The binder covers a largely hydrophobic surface on a bacterial DUF2750 domain-containing protein, formed by helices near the two ends of the chain and a neighbouring loop. The binder is a nanobody (VHH). Every structure and every effect on binding described here comes from computer prediction, not measurement.

Target sequence: MSQSSAQLIQFFTEITKYGVVWTIKDDSGFPAPLGTDGRRTMPFWSSQTRAENIIRNVPAYHKFQSSSIDLNKFQTSWLSGLRQDKLLVGTNWTGRTATGFDLEPEQVLKNIEYYASLLAQIH

Starting nanobody: EVQLVESGGGLVQPGRSLTLSCAASGSTFSNSLMGWYRQAPGKQRELVAAILGPLSLYADSVKGRFTISRDNAKNSIYLQMNSLRPEDTALYYCARINVLDPNKVYWGQGTQVTVSS

Predicted structure:
Amino acid sequence: MSQSSAQLIQFFTEITKYGVVWTIKDDSGFPAPLGTDGRRTMPFWSSQTRAENIIRNVPAYHKFQSSSIDLNKFQTSWLSGLRQDKLLVGTNWTGRTATGFDLEPEQVLKNIEYYASLLAQIH
Amino acid sequence: EVQLVESGGGLVQPGRSLTLSCAASGSTFSNSLMGWYRQAPGKQRELVAAILGPLSLYADSVKGRFTISRDNAKNSIYLQMNSLRPEDTALYYCARINVLDPNKVYWGQGTQVTVSS
């Protein structure tokens, strides 16, 4: 039960610490499955290992490959594109159902800024 | 030493409202996820609402009915629960998760909420 909260926290701390965001793609592009709320969500991970675990463990994604995105590019280009397309951001989806917290792109941007500031103050 | 003290639970009728409070002592409030979790008999503990920096999160089952808020001066968070339903009956826990060690969760003792006609 605390695992979902930990995955969300780790998404932000790891991408801000290491400067990279991971996604998965196939020949047709990036997945954006439809959620129960009628919104499509594009998933992202804070490490390659997390993305590869999904590829390995979720049959729908077996033919996908992990792909990295520079954090600055994610903030300046990807999030604005996702907002325009009305997509949610999936954060560190895990398990056989590939689920986690899904956030608005604006929420993700504000939290990246929050974590970057917090981590700089601690060190 | 971190302590979390919940209050505000009770027995209420369906459709009524209740406000839970959680006071944190001995720790910095700003570097933590703070939130409310609940556990009904025979079920797993589940997230109800949480505050993480500028982000407020809600379980789908409570969106539009529950509101989490924080008061930094009192080192406290609150859960306003409106339009209560029998399925909201549970032991409600305040929780703190440090952003630097997110696999460790600090729990309060819990406050019982019972919604019954």

Numbering is sequential along each chain and follows no antibody scheme. At the start, the target's Ile9 is surrounded by the binder's Leu33, Leu52, Ile97, Val99 and Pro102, drawn from all three CDR loops. The CDRs also meet the target's C-terminal helix between Gln107 and Ile122, while the binder's Leu47, Leu55 and Leu57 cover the target loop residues Phe101 and Leu103. Each mutant is made from, and compared with, the best design so far.

## Mutant 1: Asn31→Val/Val105→Asn

Asn31 in CDR1 rests against the target's Leu118, while Val105 in CDR3 has no consistent partner. The mutant is predicted to bind worse and is set aside. It cannot be placed reliably on the target, so the contacts offer no explanation, and neither replacement can be singled out.

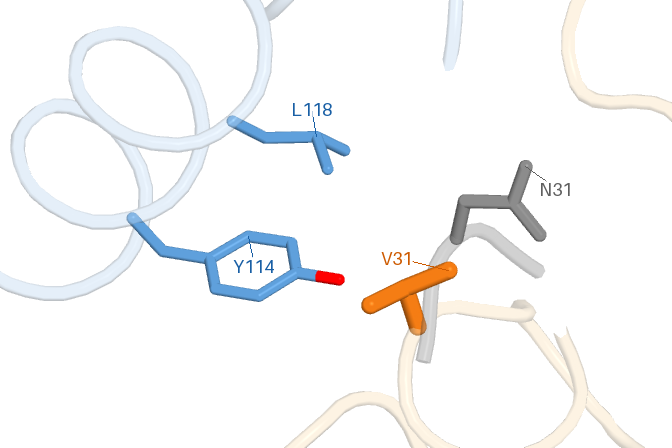
Asn31→Val, overlaid on the earlier pose, with the old side chain gray, the new one orange and the target's Tyr114 and Leu118 blue. Dashes in these pictures mark polar contacts in a single prediction; a bond that most other predictions lack is treated as absent in the text.

## Mutant 2: Ser30→Ile/Asn31→Tyr

In CDR1, the backbone of Ser30 hydrogen-bonds to the target's Tyr114, and Asn31 touches the target's Leu118. Computed binding goes down, and the starting design stays. No dependable pose emerges, so it is only a guess that two larger neighbours disturb the loop.

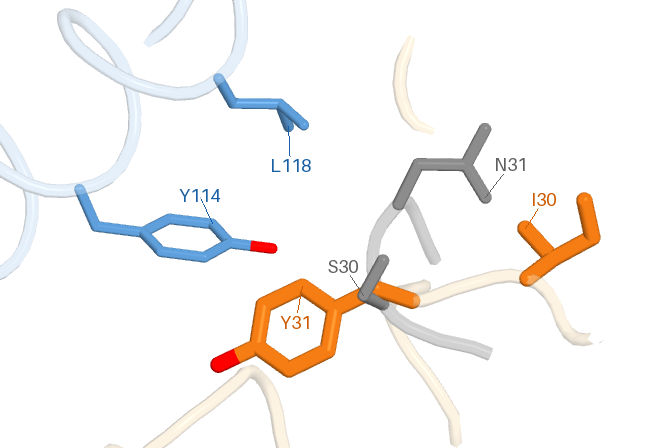
Ser30→Ile/Asn31→Tyr, overlaid on the earlier pose beside the target's Tyr114 and Leu118.

## Mutant 3: Val99→Leu

Val99 in CDR3 bridges the two target helices, touching Ile9, Tyr115 and Leu118. Predicted binding is about the same, and valine stays. Leucine keeps Ile9 and Tyr115 but loses Leu118, and the binder's Leu100 slips off the target's Ile122. The site seems to tolerate an extra carbon without profiting from it.

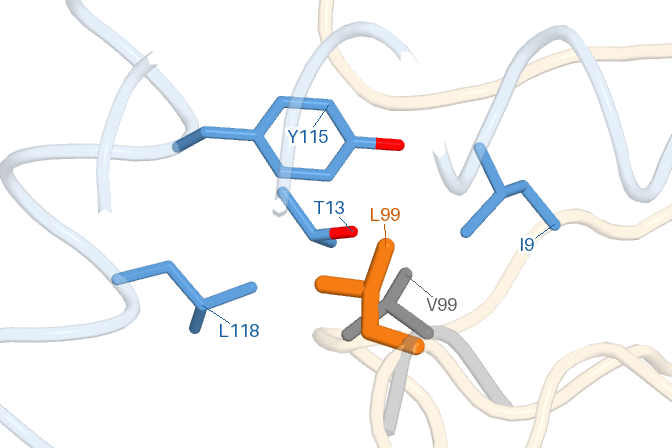
Val99→Leu among the target's Ile9, Thr13, Tyr115 and Leu118.

## Mutant 4: Leu33→Met

Leu33 in CDR1 lies against the target's Ile9. The mutant is superior by the score and becomes the best design so far. Methionine keeps Ile9 and also reaches the target's Ser5, while the backbone of the binder's Leu52 gains a hydrogen bond to the target's Asn111. A longer, unbranched side chain may settle more easily here.

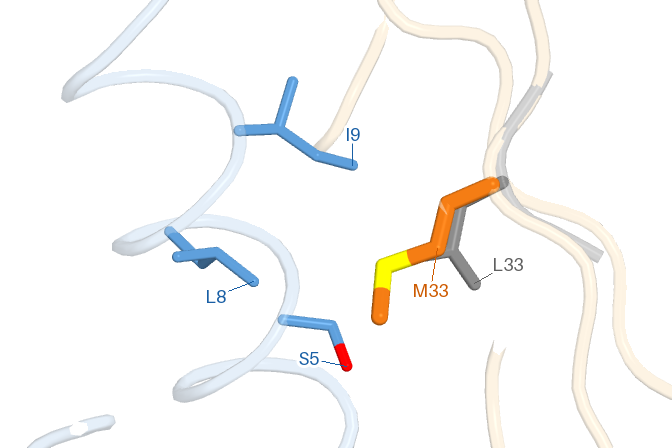
Leu33→Met beside the target's Ser5, Leu8 and Ile9.

## Mutant 5: Met33→Glu

The binder's Met33 touches the target's Ser5 and Ile9. Glutamate is predicted to boost binding and is carried forward. It still lies against Ile9 and now hydrogen-bonds to the target's Tyr114 and Tyr115. The likely advantage is that its carbon stem preserves nonpolar contact while its carboxylate accepts bonds from the tyrosine hydroxyls.

Nearby, the binder's Leu57 and Val99 pick up the target's Leu8 and Leu118, respectively. The binder's Leu52 gives up its bond to Asn111 and its contact with Tyr115.

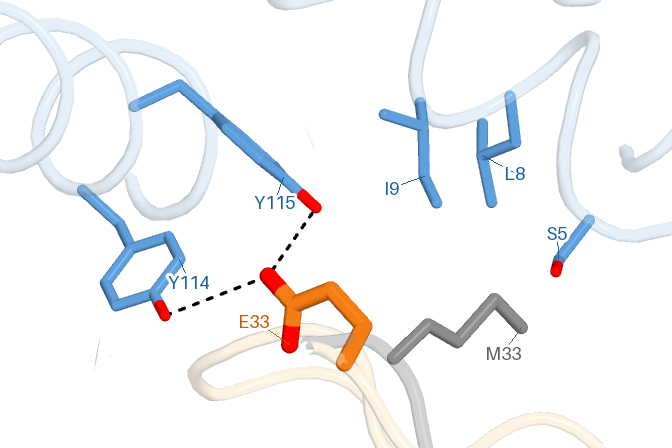
Met33→Glu with the target's Ser5, Ile9, Tyr114 and Tyr115.

## Mutant 6: Ser30→Arg

Ser30 in CDR1 bonds to the target's Tyr114 through its backbone. Computed binding is essentially unchanged, so serine remains. Arginine only grazes the target's Tyr114 and Leu118, and the backbone bond is no longer seen. That bond is probably a minor part of the interface.

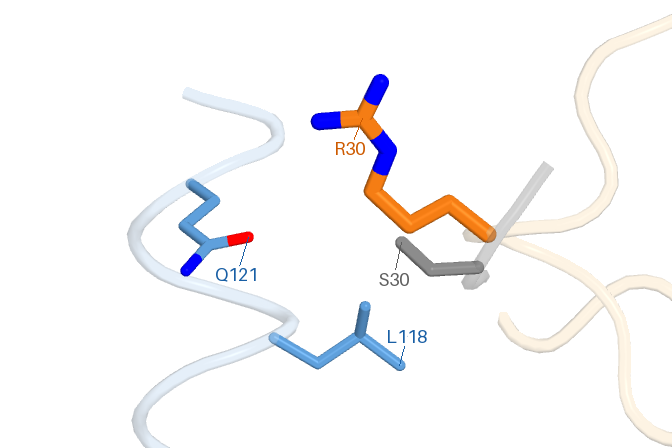
Ser30→Arg near the target's Leu118 and Gln121.

## Mutant 7: Val99→Ala

The binder's Val99 now sits against the target's Tyr115 and Leu118. The alanine mutant is inferior by the score and is dropped. Its methyl group merely brushes the target's Ile9, Thr13, Tyr115 and Leu118. Given the earlier tolerance of leucine, this position appears to need a nonpolar group at least as large as valine.

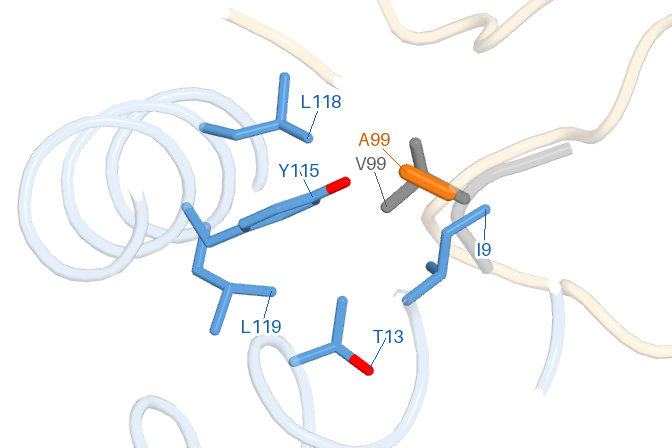
Val99→Ala facing the target's Ile9, Thr13, Tyr115 and Leu118.

## Mutant 8: Leu55→Met

Leu55 in CDR2 contacts the target's Leu103 and Gln107. The replacement is predicted to diminish binding, and leucine is retained. Methionine keeps Leu103 but trades Gln107 for the target's Leu8 and Asn111. Reaching new partners does not ensure a closer fit, and a branched, less flexible side chain may suit this spot better.

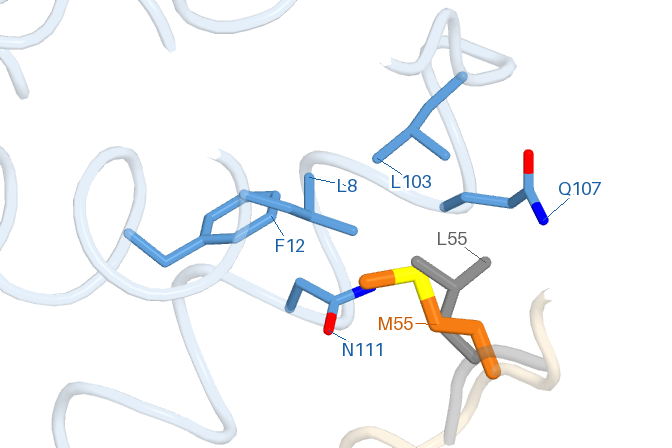
Leu55→Met with the target's Leu8, Leu103, Gln107 and Asn111.

## Mutant 9: Leu100→Trp/Asn103→Ser

In CDR3, Leu100 leans on the target's Ile122, and Asn103 skims the target's Ala6 and Gln10. Computed binding goes down, and neither replacement is kept. Tryptophan spreads over the target's Thr13, Leu118, Leu119 and Ile122, serine finds no lasting partner, and the binder's Val99 loses Leu118. The large ring may displace useful packing, although removing Asn103 could also be responsible.

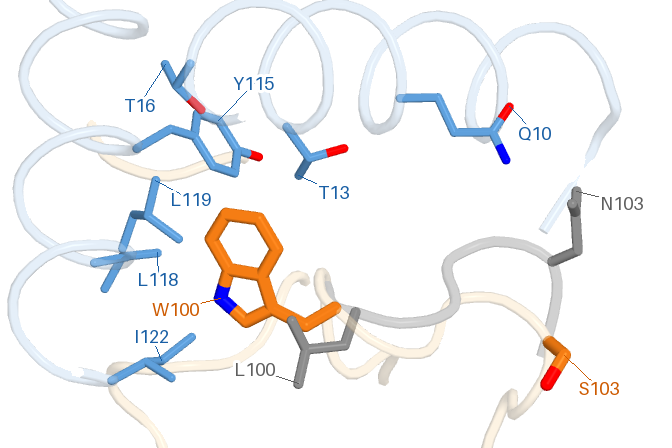
Leu100→Trp/Asn103→Ser with the target's Gln10, Thr13, Leu118, Leu119 and Ile122.

## Mutant 10: Leu100→His

The binder's Leu100, which touches the target's Ile122, is now replaced alone. The mutant is predicted to bind worse, so leucine stays. Histidine still meets Ile122, and hydrogen bonds appear from the binder's Tyr37 to the target's Ser5 backbone and from the binder's Asn103 to the target's Gln10. These apparently do not make up for setting a polar ring against an aliphatic side chain.

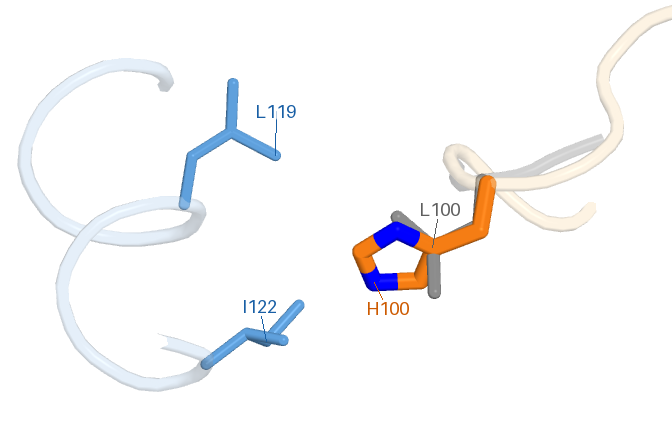
Leu100→His beside the target's Leu119 and Ile122.

## Mutant 11: Glu33→Leu/Ser56→Pro

The binder's Glu33 touches the target's Ile9 and bonds to its Tyr114 and Tyr115, whereas Ser56 in CDR2 makes no regular contact. The mutant is far inferior by the score and is discarded. Its position on the target is uncertain. Leucine cannot form the tyrosine bonds, which probably explains part of the drop. Yet the starting design holds a pose with Leu33, so proline may add to the damage by constraining CDR2.

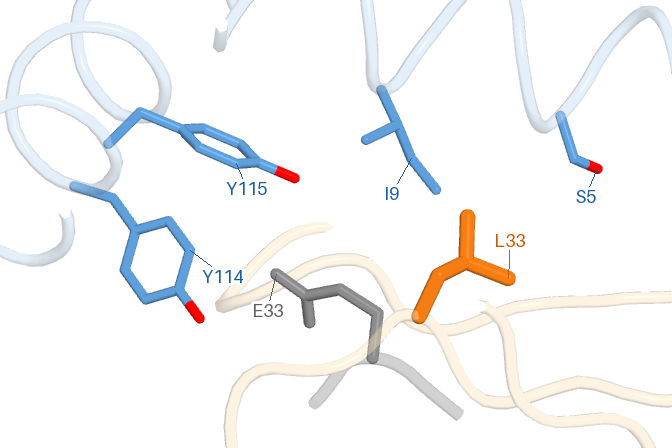
Glu33→Leu with the target's Ser5, Ile9, Tyr114 and Tyr115.

## Mutant 12: Leu52→Phe/Leu55→Ile

In CDR2, Leu52 covers the target's Leu8 and Ile9, and Leu55 meets the target's Leu103 and Gln107. The mutant is about level by the score, and both leucines stay. Each new residue keeps the old partners and adds the target's Asn111, Phe52 through a backbone hydrogen bond. Phe52 also reaches the target's Ser5. The binder's Leu57 moves from Leu8 to Leu103, and its Val99 regains Ile9. This looks like an exchange between comparable hydrophobic arrangements.

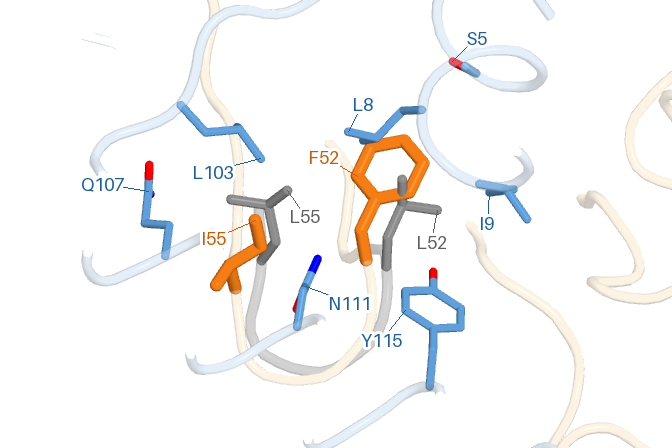
Leu52→Phe/Leu55→Ile among the target's Ser5, Leu8, Ile9, Leu103, Gln107 and Asn111.

## Mutant 13: Gly53→Trp/Val99→Glu

Gly53 in CDR2 just reaches the target's Tyr114, and Val99 in CDR3 presses on the target's Tyr115 and Leu118. Computed binding goes down sharply, and the pair is rejected. There is no trustworthy pose to inspect. Tryptophan may not fit where glycine sits, and glutamate would bring a charge into mostly nonpolar surroundings, but their effects cannot be separated here.

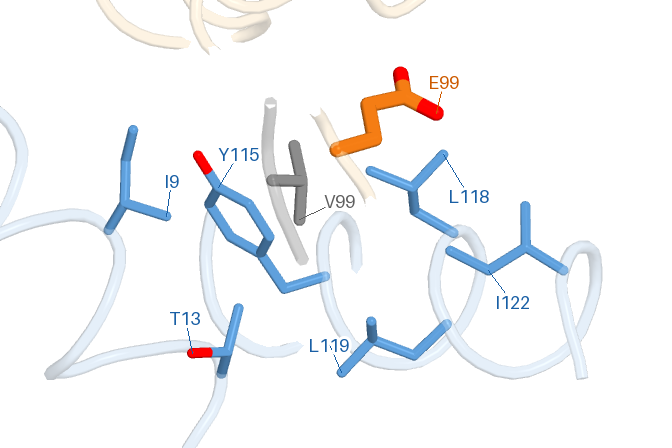
Val99→Glu, overlaid on the earlier pose near the target's Ile9, Tyr115 and Leu118.

## Mutant 14: Leu52→Pro

The binder's Leu52 lies across the target's Leu8 and Ile9. Proline is predicted to diminish binding and is not adopted. It holds only Leu8, and the binder's Pro102 also loses Ile9, although the framework's Tyr37 gains the target's Ser4. Thinner packing around Ile9 is a plausible cause, perhaps along with backbone strain.

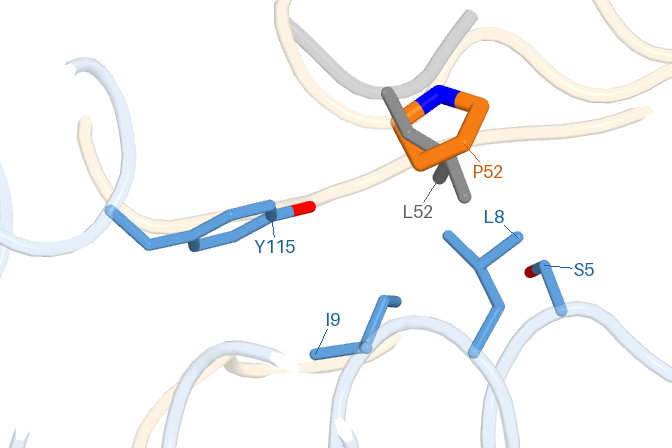
Leu52→Pro beside the target's Ser5, Leu8, Ile9 and Tyr115.

## Mutant 15: Gly53→Tyr

The binder's Gly53 has only a glancing contact with the target's Tyr114. The mutant is predicted to bind far worse, and glycine stays. The nanobody shifts, putting Tyr53 against the target's Met1, Ala6 and Gln10, with a backbone hydrogen bond to Thr13. The binder's Leu47 leaves the target's Phe101, and its Pro54 leaves the target's Asn111 and Tyr114. The original pose probably has no room for a ring here, which also fits the earlier mutant carrying Trp53.

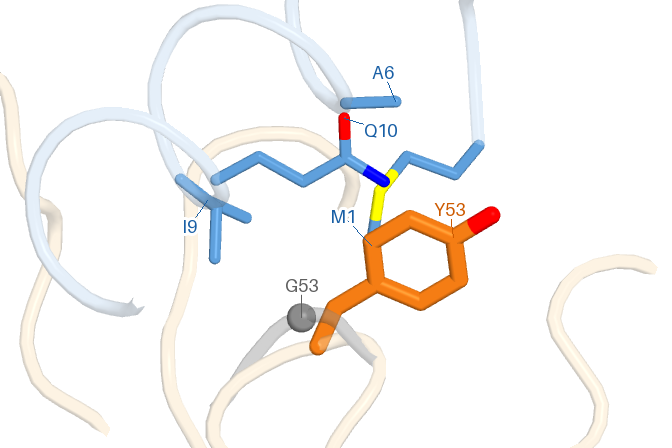
Gly53→Tyr near the target's Met1, Ala6, Ile9 and Gln10, with the old binder overlaid on the new pose.

## Mutant 16: Asn31→Ile/Pro102→Val

Asn31 in CDR1 now touches the target's Leu118 and Ile122, while Pro102 in CDR3 meets the target's Ala6, Ile9 and Gln10. Computed binding goes up, making this the best design so far. Both positions keep their partners. The binder's Leu52 recovers its backbone bond to the target's Asn111, and its Val99 again touches Ile9. Isoleucine may match its aliphatic neighbours better, and valine may let CDR3 relax, but neither replacement is tested alone.

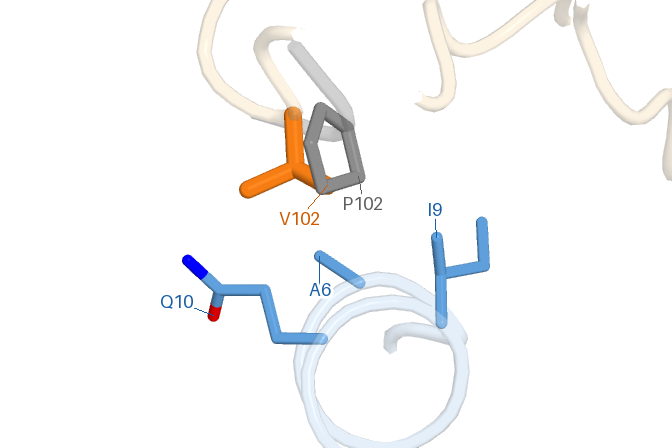
Pro102→Val against the target's Ala6, Ile9 and Gln10.

## Mutant 17: Val105→Gln

Val105 in CDR3 makes no persistent contact with the target. The mutant is inferior by the score, so valine remains. Glutamine only brushes the target's Ala6, which does not explain the loss. Mutant 1 also puts an amide here and fares worse, so valine may help support the loop's shape.

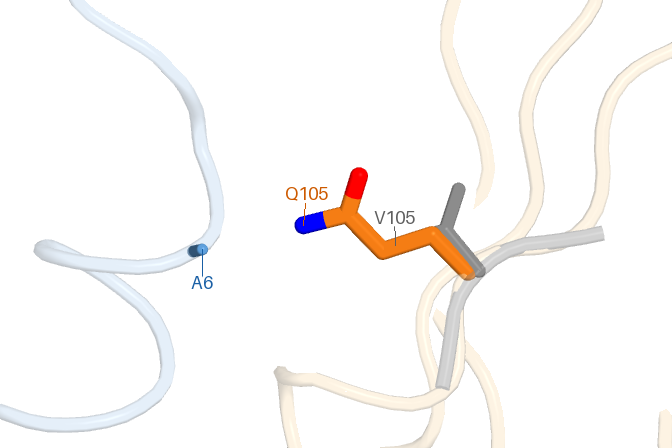
Val105→Gln near the target's Ala6.

## The resulting design and what the predictions favor

The best design overall is mutant 16, which differs from the start by Asn31→Ile/Leu33→Glu/Pro102→Val. It is predicted to bind far better than the starting nanobody, though confidence in its modelled interface is moderate.

Final nanobody: EVQLVESGGGLVQPGRSLTLSCAASGSTFSISEMGWYRQAPGKQRELVAAILGPLSLYADSVKGRFTISRDNAKNSIYLQMNSLRPEDTALYYCARINVLDVNKVYWGQGTQVTVSS

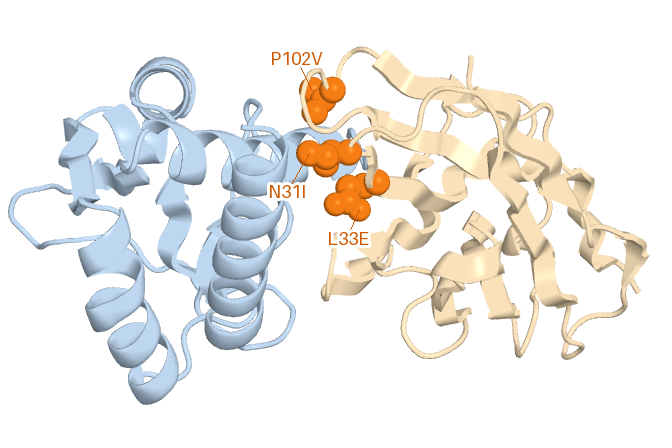
The final complex, with the target pale blue, the binder pale orange and the side chains that differ from the start as orange spheres.

The predictions favor a mostly hydrophobic binding face with a well-placed polar anchor. That anchor is the binder's Glu33, which touches the target's Ile9 while bonding to its Tyr114 and Tyr115. The binder's Leu52, Ile97, Val99 and Val102 complete the ring around Ile9, and its Tyr37 bonds to the target's Ser5.

Along the target's C-terminal helix, the aliphatic Leu118 and Ile122 are covered by the binder's Ile31 and Leu100, although the evidence supports Ile31 only together with Val102. The binder's Pro54 sits earlier on the same helix, and its Leu47, Leu55 and Leu57 cover the target loop. Branched nonpolar side chains appear to suit binder positions 55, 99 and 100.

On the binder, the predictions argue most strongly against an aromatic ring in place of Gly53. They also disfavor alanine at 99, proline at 52, methionine at 55, histidine at 100 and glutamine at 105. Extra contacts alone are a poor guide on this surface, where computed binding seems to depend more on matching each side chain's size and polarity to its neighbours.